# Mutations in a minibinder against a hydrogenase maturation protease

A leucine set between a glutamate and an aspartate marked the site studied here, on a hydrogenase maturation protease from Pseudomonadota. The binder was a helical protein of 67 residues. All structures and changes in binding were computed, and none was confirmed by measurement.

Target sequence: MPLPPVLVLACGNPSRGDDALGPLLLERLQNWLDGAGLAAGFELIGDFQLQIEHALDLVGRHLVLFIDAGEQTAAPYVFRQARAAGAGAASPSTHALSPEAVLAVLPRIDHEAPPPAFVLCVRGESFALGEGLSAAASSHADAAFELLQFLCRAAERDVWLTRLGAGE

Starting binder: MRRRRRGREQYTPAEAFEVFLELRRRFLAGGEATPEDLEEFVRELKEQFPDHRSIKRGYEILRGYLQ

Computed backbone of the complex, before any changes:
Amino acid sequence: MPLPPVLVLACGNPSRGDDALGPLLLERLQNWLDGAGLAAGFELIGDFQLQIEHALDLVGRHLVLFIDAGEQTAAPYVFRQARAAGAGAASPSTHALSPEAVLAVLPRIDHEAPPPAFVLCVRGESFALGEGLSAAASSHADAAFELLQFLCRAAERDVWLTRLGAGE
Amino acid sequence: MRRRRRGREQYTPAEAFEVFLELRRRFLAGGEATPEDLEEFVRELKEQFPDHRSIKRGYEILRGYLQ
Repeated sequence: MPLPPVLVLACGNPSRGDDALGPLLLERLQNWLDGAGLAAGFELIGDFQLQIEHALDLVGRHLVLFIDAGEQTAAPYVFRQARAAGAGAASPSTHALSPEAVLAVLPRIDHEAPPPAFVLCVRGESFALGEGLSAAASSHADAAFELLQFLCRAAERDVWLTRLGAGE
Repeated sequence: MRRRRRGREQYTPAEAFEVFLELRRRFLAGGEATPEDLEEFVRELKEQFPDHRSIKRGYEILRGYLQ
């Protein structure tokens, strides 16, 4: 089986309120891709958080989309490009591995340029343990899913670049 | 350094990834690692991580060098 050219990697802990946004969007996307007959072009991976070994999943991809939730993200979501972190790149968080950090490791695995990578960060309101998804986050997820459907119908770098800043 | 690591036989996924990077570097850049070193590591990873998607992709990369 050939490697699916598009990787979608969603992160979040479903037990922590709106941190369920990533896993929920990934599940919705899988179901929609199957029904639309598009699934062969995509690999969908979920995890609680990014791990450095996820860099191995990026090798050979045409496009990469990271999905997560953010409390400080503009509502309903932010869609941006991710580039490999350079030396001295600002990384104030010491707890979470960023898409930029994962991309930065790729040259140590593969001599080819990193694939074009994008981040969809969906606004979450509350991340408390044991909470369900907030009503606001559910609304934000619906908006983000509309973008996901557009992106996956036309999974090309230049098309995705036209949507940078969507949701703002 | 080349035999056993750290007194334990199990890796976490992140540790396995670090060893993968170093072993790959040594194999490709200067012949500091042998094909047998790669084969041994691939076997070890298959035993420890038979169902780990990311690590499985890693040992398939190393197997590609052994063609």

That leucine, target L56, lay in a nonpolar patch with I52, V105 and I109, bordered by charged E43, E53, D57, R61 and R108. The binder approached with its first and third helices. Each mutant was made from the baseline, the best binder up to that point.

## L21F/R53M

Here L21F/R53M was predicted to lower binding greatly. In the baseline, binder L21 rested against target R108, while binder R53 paired with target E43 and touched I45. The mutant had no reliable pose, so the effects of added bulk and lost charge could not be separated.

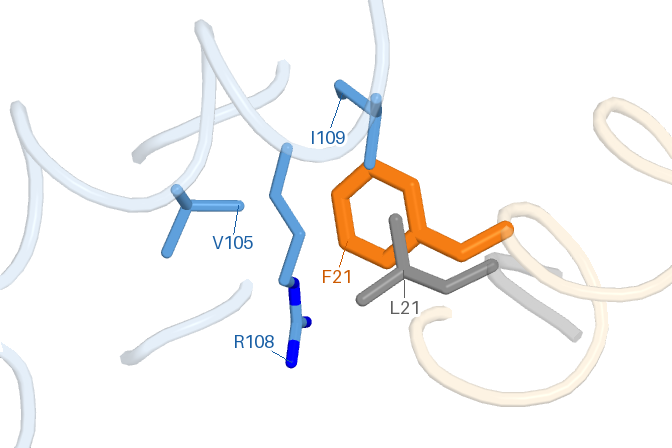
L21F near target V105, R108 and I109, with the old side chain gray, the new one orange and target residues blue. In every panel, a dashed line is a polar contact in that particular model; the text goes by what most predictions agree on, which may be fewer bonds.

## H52F/I61G

In the calculations, H52F/I61G appeared to compromise binding severely. Binder H52, in a loop, had only grazed target E53, and binder I61 had grazed target L56, V59 and I109. No dependable complex emerged. Such light contacts explained little, although glycine may have destabilized the third helix.

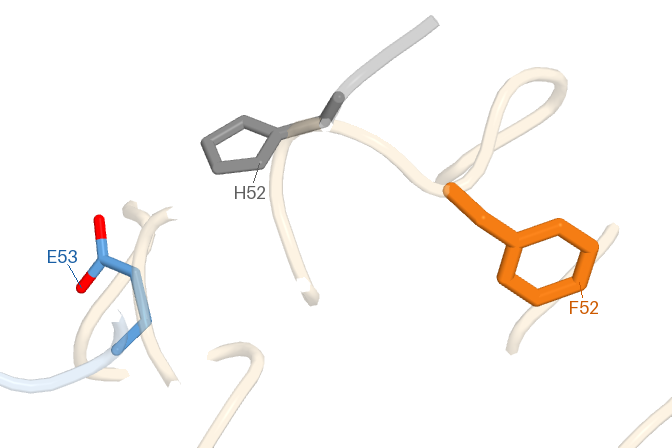
H52F, overlaid on the baseline pose, beside target E53.

## F17W/I61L

Introduced into this binder, F17W/I61L was a large predicted setback. Binder F17 had lain against target I52, E53, L56, V105 and I109, whereas binder I61 was peripheral. The mutant could not be placed with confidence, perhaps because tryptophan was too large for that space.

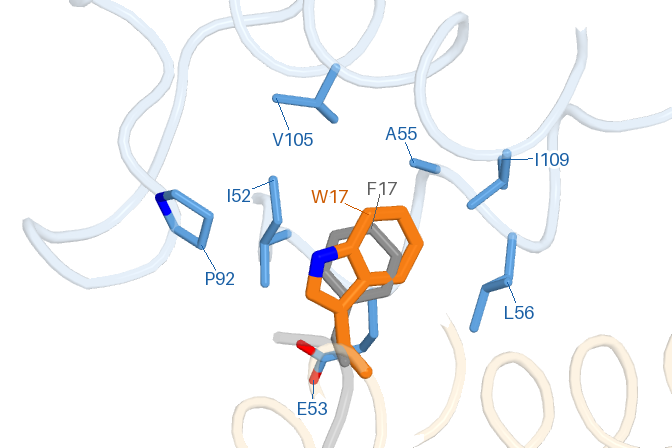
F17W among target I52, E53, L56, V105 and I109.

## A14Y/F20M

As a variant of the baseline, A14Y/F20M was predicted to be a much weaker binder. Binder Y14 pressed on target I52, which alanine had only brushed. Binder M20 kept target L56 but lost I109, suggesting that the phenylalanine ring had bridged the two. Binder R57 also lost its salt bridge to target D57, while binder E18 gained one to target R108.

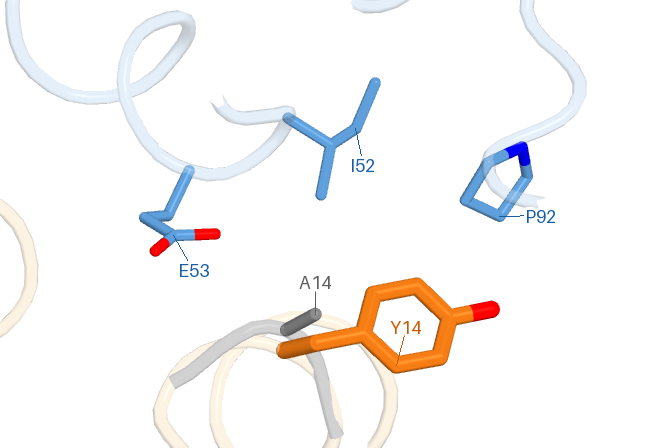
A14Y near target I52, E53 and P92.

## P13R/R24W

The computed effect of P13R/R24W was strongly unfavorable. Binder P13 had rested on target E53. Binder R24 had hydrogen-bonded to the backbone of target R108 and I109, at a helix end, where carbonyls suit arginine. Tryptophan probably could not reproduce those bonds, but the mutant's pose was too uncertain to tell.

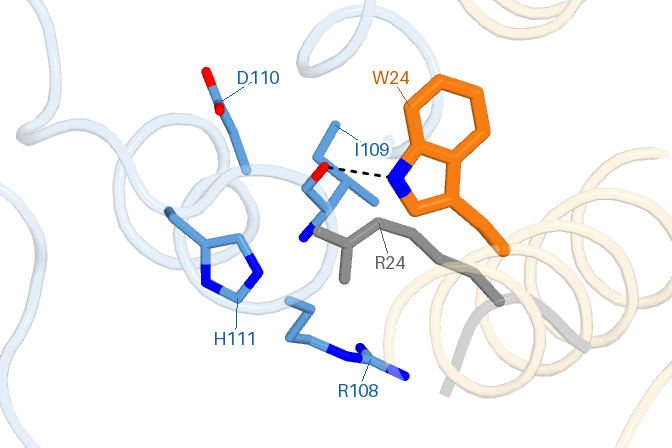
R24W near target R108, I109, D110 and H111.

## R53E/S54D

Here R53E/S54D lowered predicted binding sharply. Binder R53 had paired with target E43, and binder S54 had hydrogen-bonded to target D57 while touching E53. No credible pose was found. Two new carboxylates facing this acidic edge were plausibly repelled.

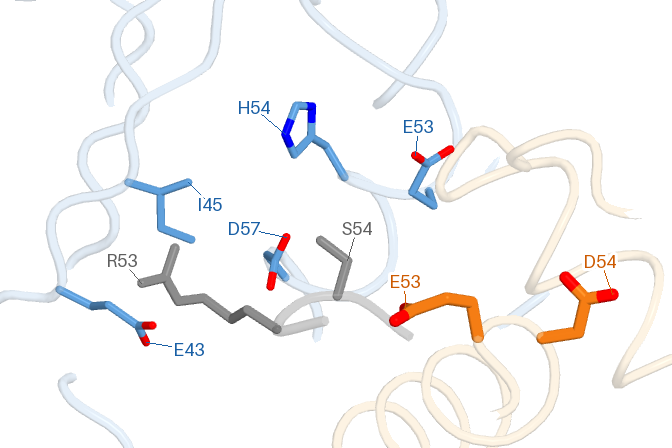
R53E/S54D, overlaid on the baseline pose, near target E43, E53 and D57.

## F17H/R53M

In the model, F17H/R53M appeared to weaken binding drastically, leaving the pose unresolved. Polar histidine was probably a poor substitute for binder F17 against target I52, L56, V105 and I109. Methionine also removed the charge that paired binder R53 with target E43, so the cause remained ambiguous.

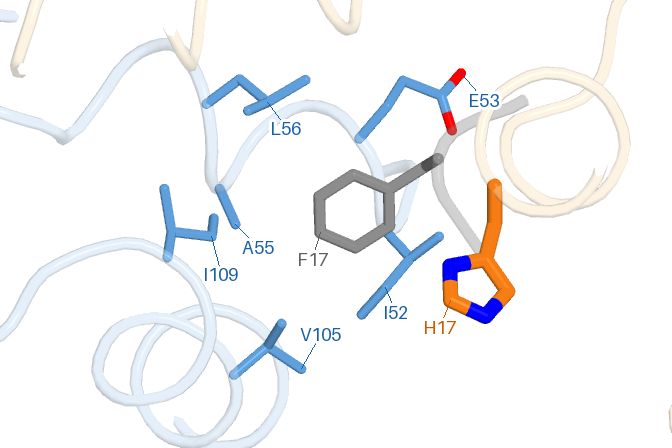
F17H, overlaid on the baseline pose, among target I52, L56, V105 and I109.

## F17T/R24F

F17T/R24F was a major setback for predicted binding. Binder T17 retained target I52, E53 and L56 but no longer reached V105 or I109. Binder F24, unable to donate side-chain hydrogen bonds, made no stable target contact. Binder F20 also left target I109, and binder R53 and R57 each lost a salt bridge. New nonpolar contacts elsewhere apparently did not compensate.

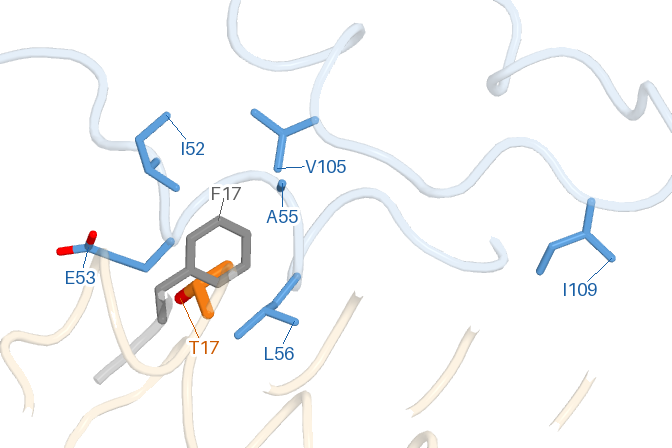
F17T facing target I52, E53, L56, V105 and I109.

## F17L/I55L

F17L/I55L was predicted to bind about as well as the baseline, which was retained. Like threonine, binder L17 lost target V105 and I109, but this time binder R24 remained and binder L21 moved onto target I109, possibly making up the difference. Binder L55 only skimmed target L56, much as isoleucine had. Binder R57 lost both its salt bridges, to target E43 and D57, while binder E18 gained one to target R108.

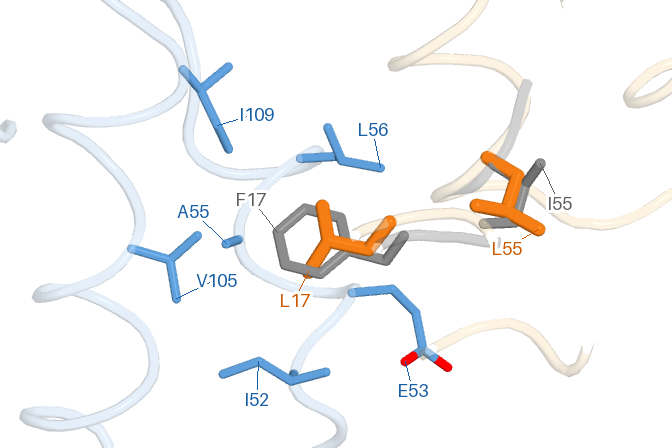
F17L/I55L near target I52, E53, L56, V105 and I109.

## L21V/R53P

The computed effect of L21V/R53P was favorable, and this mutant became the baseline. Binder V21 still touched target R108, and binder P53 kept target I45 while giving up the salt bridge to E43. Proline may have suited the start of the third helix in a way that methionine and glutamate did not, though its effect was not isolated.

Binder F17 added target A55, and binder E18 paired with target R108. Binder R24 kept its backbone bond to target I109 but lost that to R108. Binder R57 exchanged its salt bridges for contact with target L3 and a hydrogen bond to the V59 backbone.

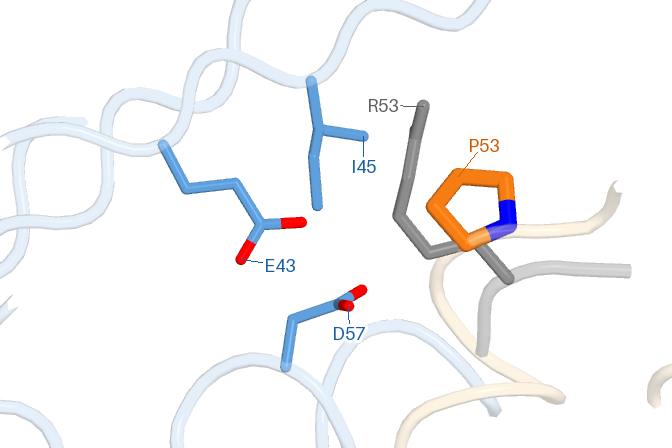
R53P near target E43, I45 and D57.

## R43A/G58A

Here R43A/G58A kept predicted binding steady, and neither mutation was carried forward. Binder position 43, in the second helix, had no persistent target contact in either form. The methyl group of binder A58 settled against target L56, which glycine had scarcely reached, without evident net benefit.

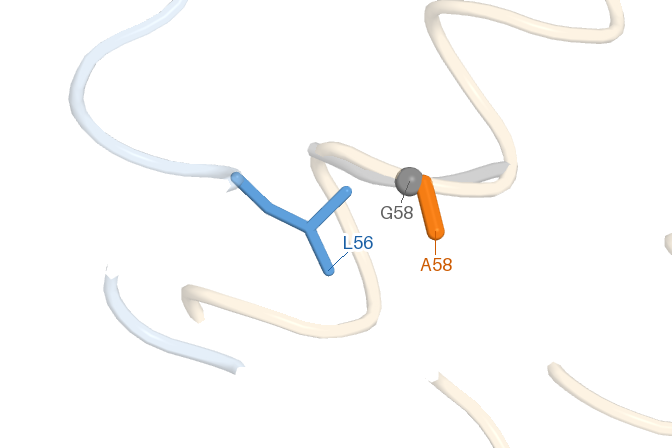
G58A beside target L56.

## V21Y/R57K

By computation, V21Y/R57K appeared to compromise binding. Binder Y21 touched target I109 as well as R108, while binder F17 lost target A55. Binder K57 formed salt bridges with target E43 and D57 but surrendered L3 and the V59 backbone bond. Arginine's longer reach may have been worth more than these charge pairs.

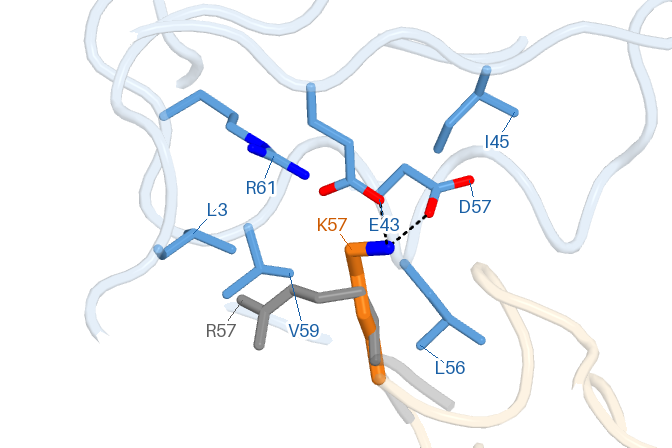
R57K near target L3, E43, L56, D57, V59 and R61.

## F20L/S54Q

In this binder, F20L/S54Q was a large predicted setback. Binder L20 lost target I109 and hardly reached L56. Binder Q54 kept the hydrogen bond to target D57 and added contact with H54, but its bulk may have displaced its neighbors. Binder P53 left target I45, and binder R57 reverted from target L3 and V59 to its former salt bridges.

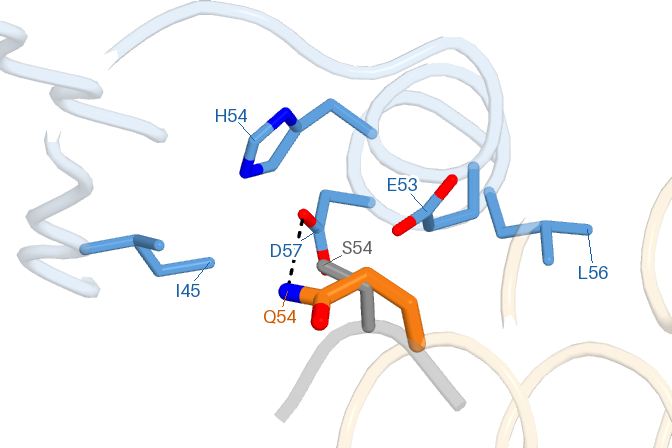
S54Q near target E53, H54, L56 and D57.

## S54A/R57K

As a variant of the baseline, S54A/R57K was predicted to bind far more weakly. Lacking a hydroxyl, binder A54 hydrogen-bonded to target D57 only through backbone. Binder K57 paired with target E43 but lost L3, L56 and V59, and binder P53 left target I45. Serine and arginine may together have held the third helix in position.

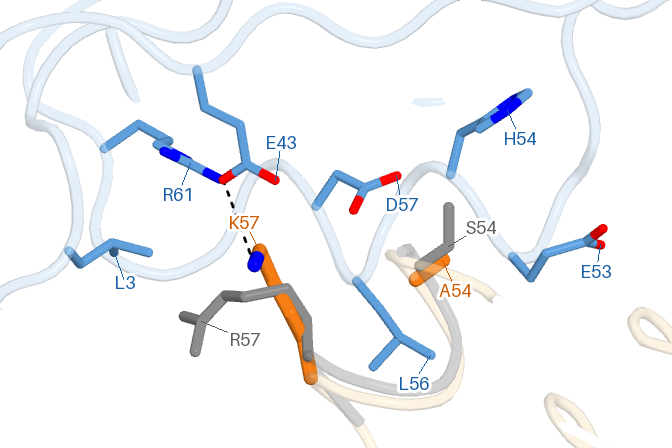
S54A/R57K near target L3, E43, E53, L56 and D57.

## F17Y/R24K

The predicted effect of F17Y/R24K was strongly unfavorable, and no trustworthy pose resulted. Tyrosine would have brought a hydroxyl into the largely nonpolar surroundings of binder F17. Lysine kept the charge of binder R24 but perhaps could not match its hydrogen bond to the target I109 backbone. Either could have been responsible.

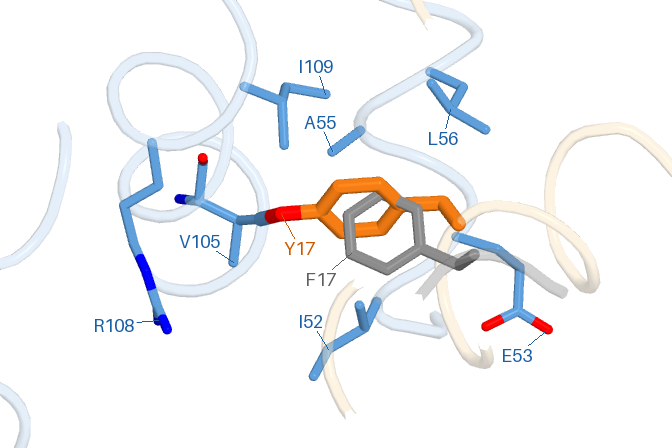
F17Y among target I52, A55, L56, V105 and I109.

## L38V/I55M

Here L38V/I55M raised predicted binding, and both mutations were kept. Flexible binder M55 lay against target E53, which the branched isoleucine had only grazed. Binder position 38, in the second helix, made no lasting target contact before or after. The new packing was a plausible cause, but an indirect effect of valine could not be excluded.

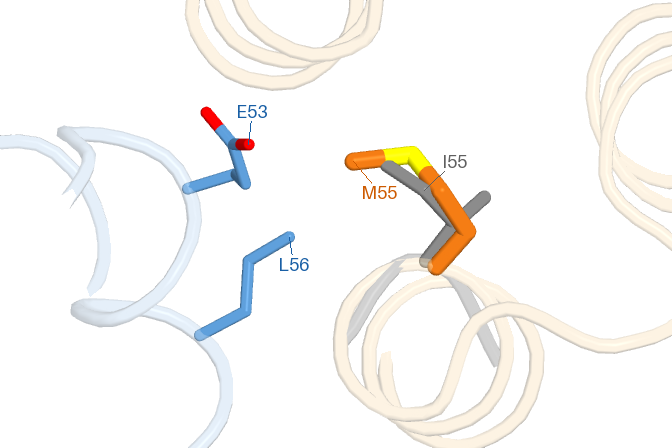
I55M beside target E53 and L56.

## The resulting design and the target's preferences

The best design carried L21V/L38V/R53P/I55M. Its interface was modelled with confidence, and its predicted binding was far better than that of the starting binder.

Final binder: MRRRRRGREQYTPAEAFEVFVELRRRFLAGGEATPEDVEEFVRELKEQFPDHPSMKRGYEILRGYLQ

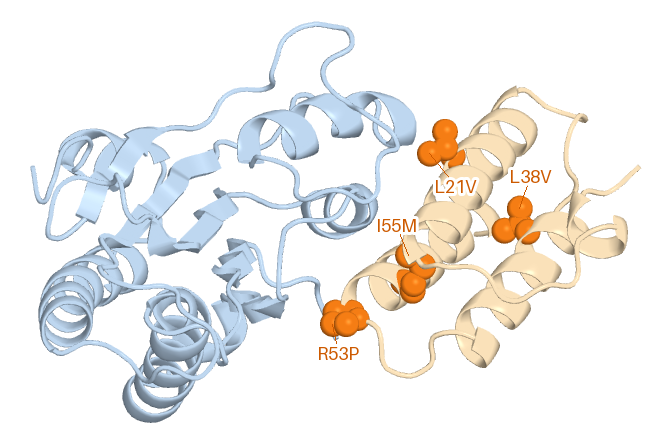
The final complex, with the target pale blue, the binder pale orange and side chains differing from the start as orange spheres.

Because mutations came in pairs, preferences at single positions remained inferences. The predictions favored nonpolar cover of the patch around target L56 and I109, with phenylalanine at binder positions 17 and 20, although leucine was tolerated at 17. At the rim, they favored binder R24 bonding to the target I109 backbone, and compact V21 and acidic E18 against target R108.

Along the binder's third helix, they favored proline at 53 against target I45, a small hydroxyl at 54 for target D57, methionine at 55 against target E53, and arginine at 57 reaching target L3 and V59. They disfavored larger or polar residues at 17, loss of the ring at 20, aromatics at 21, replacement of either R24 or R57, and acids at 53 and 54. Salt bridges to target E43 and D57 appeared dispensable, and restoring them did not accompany better predicted binding.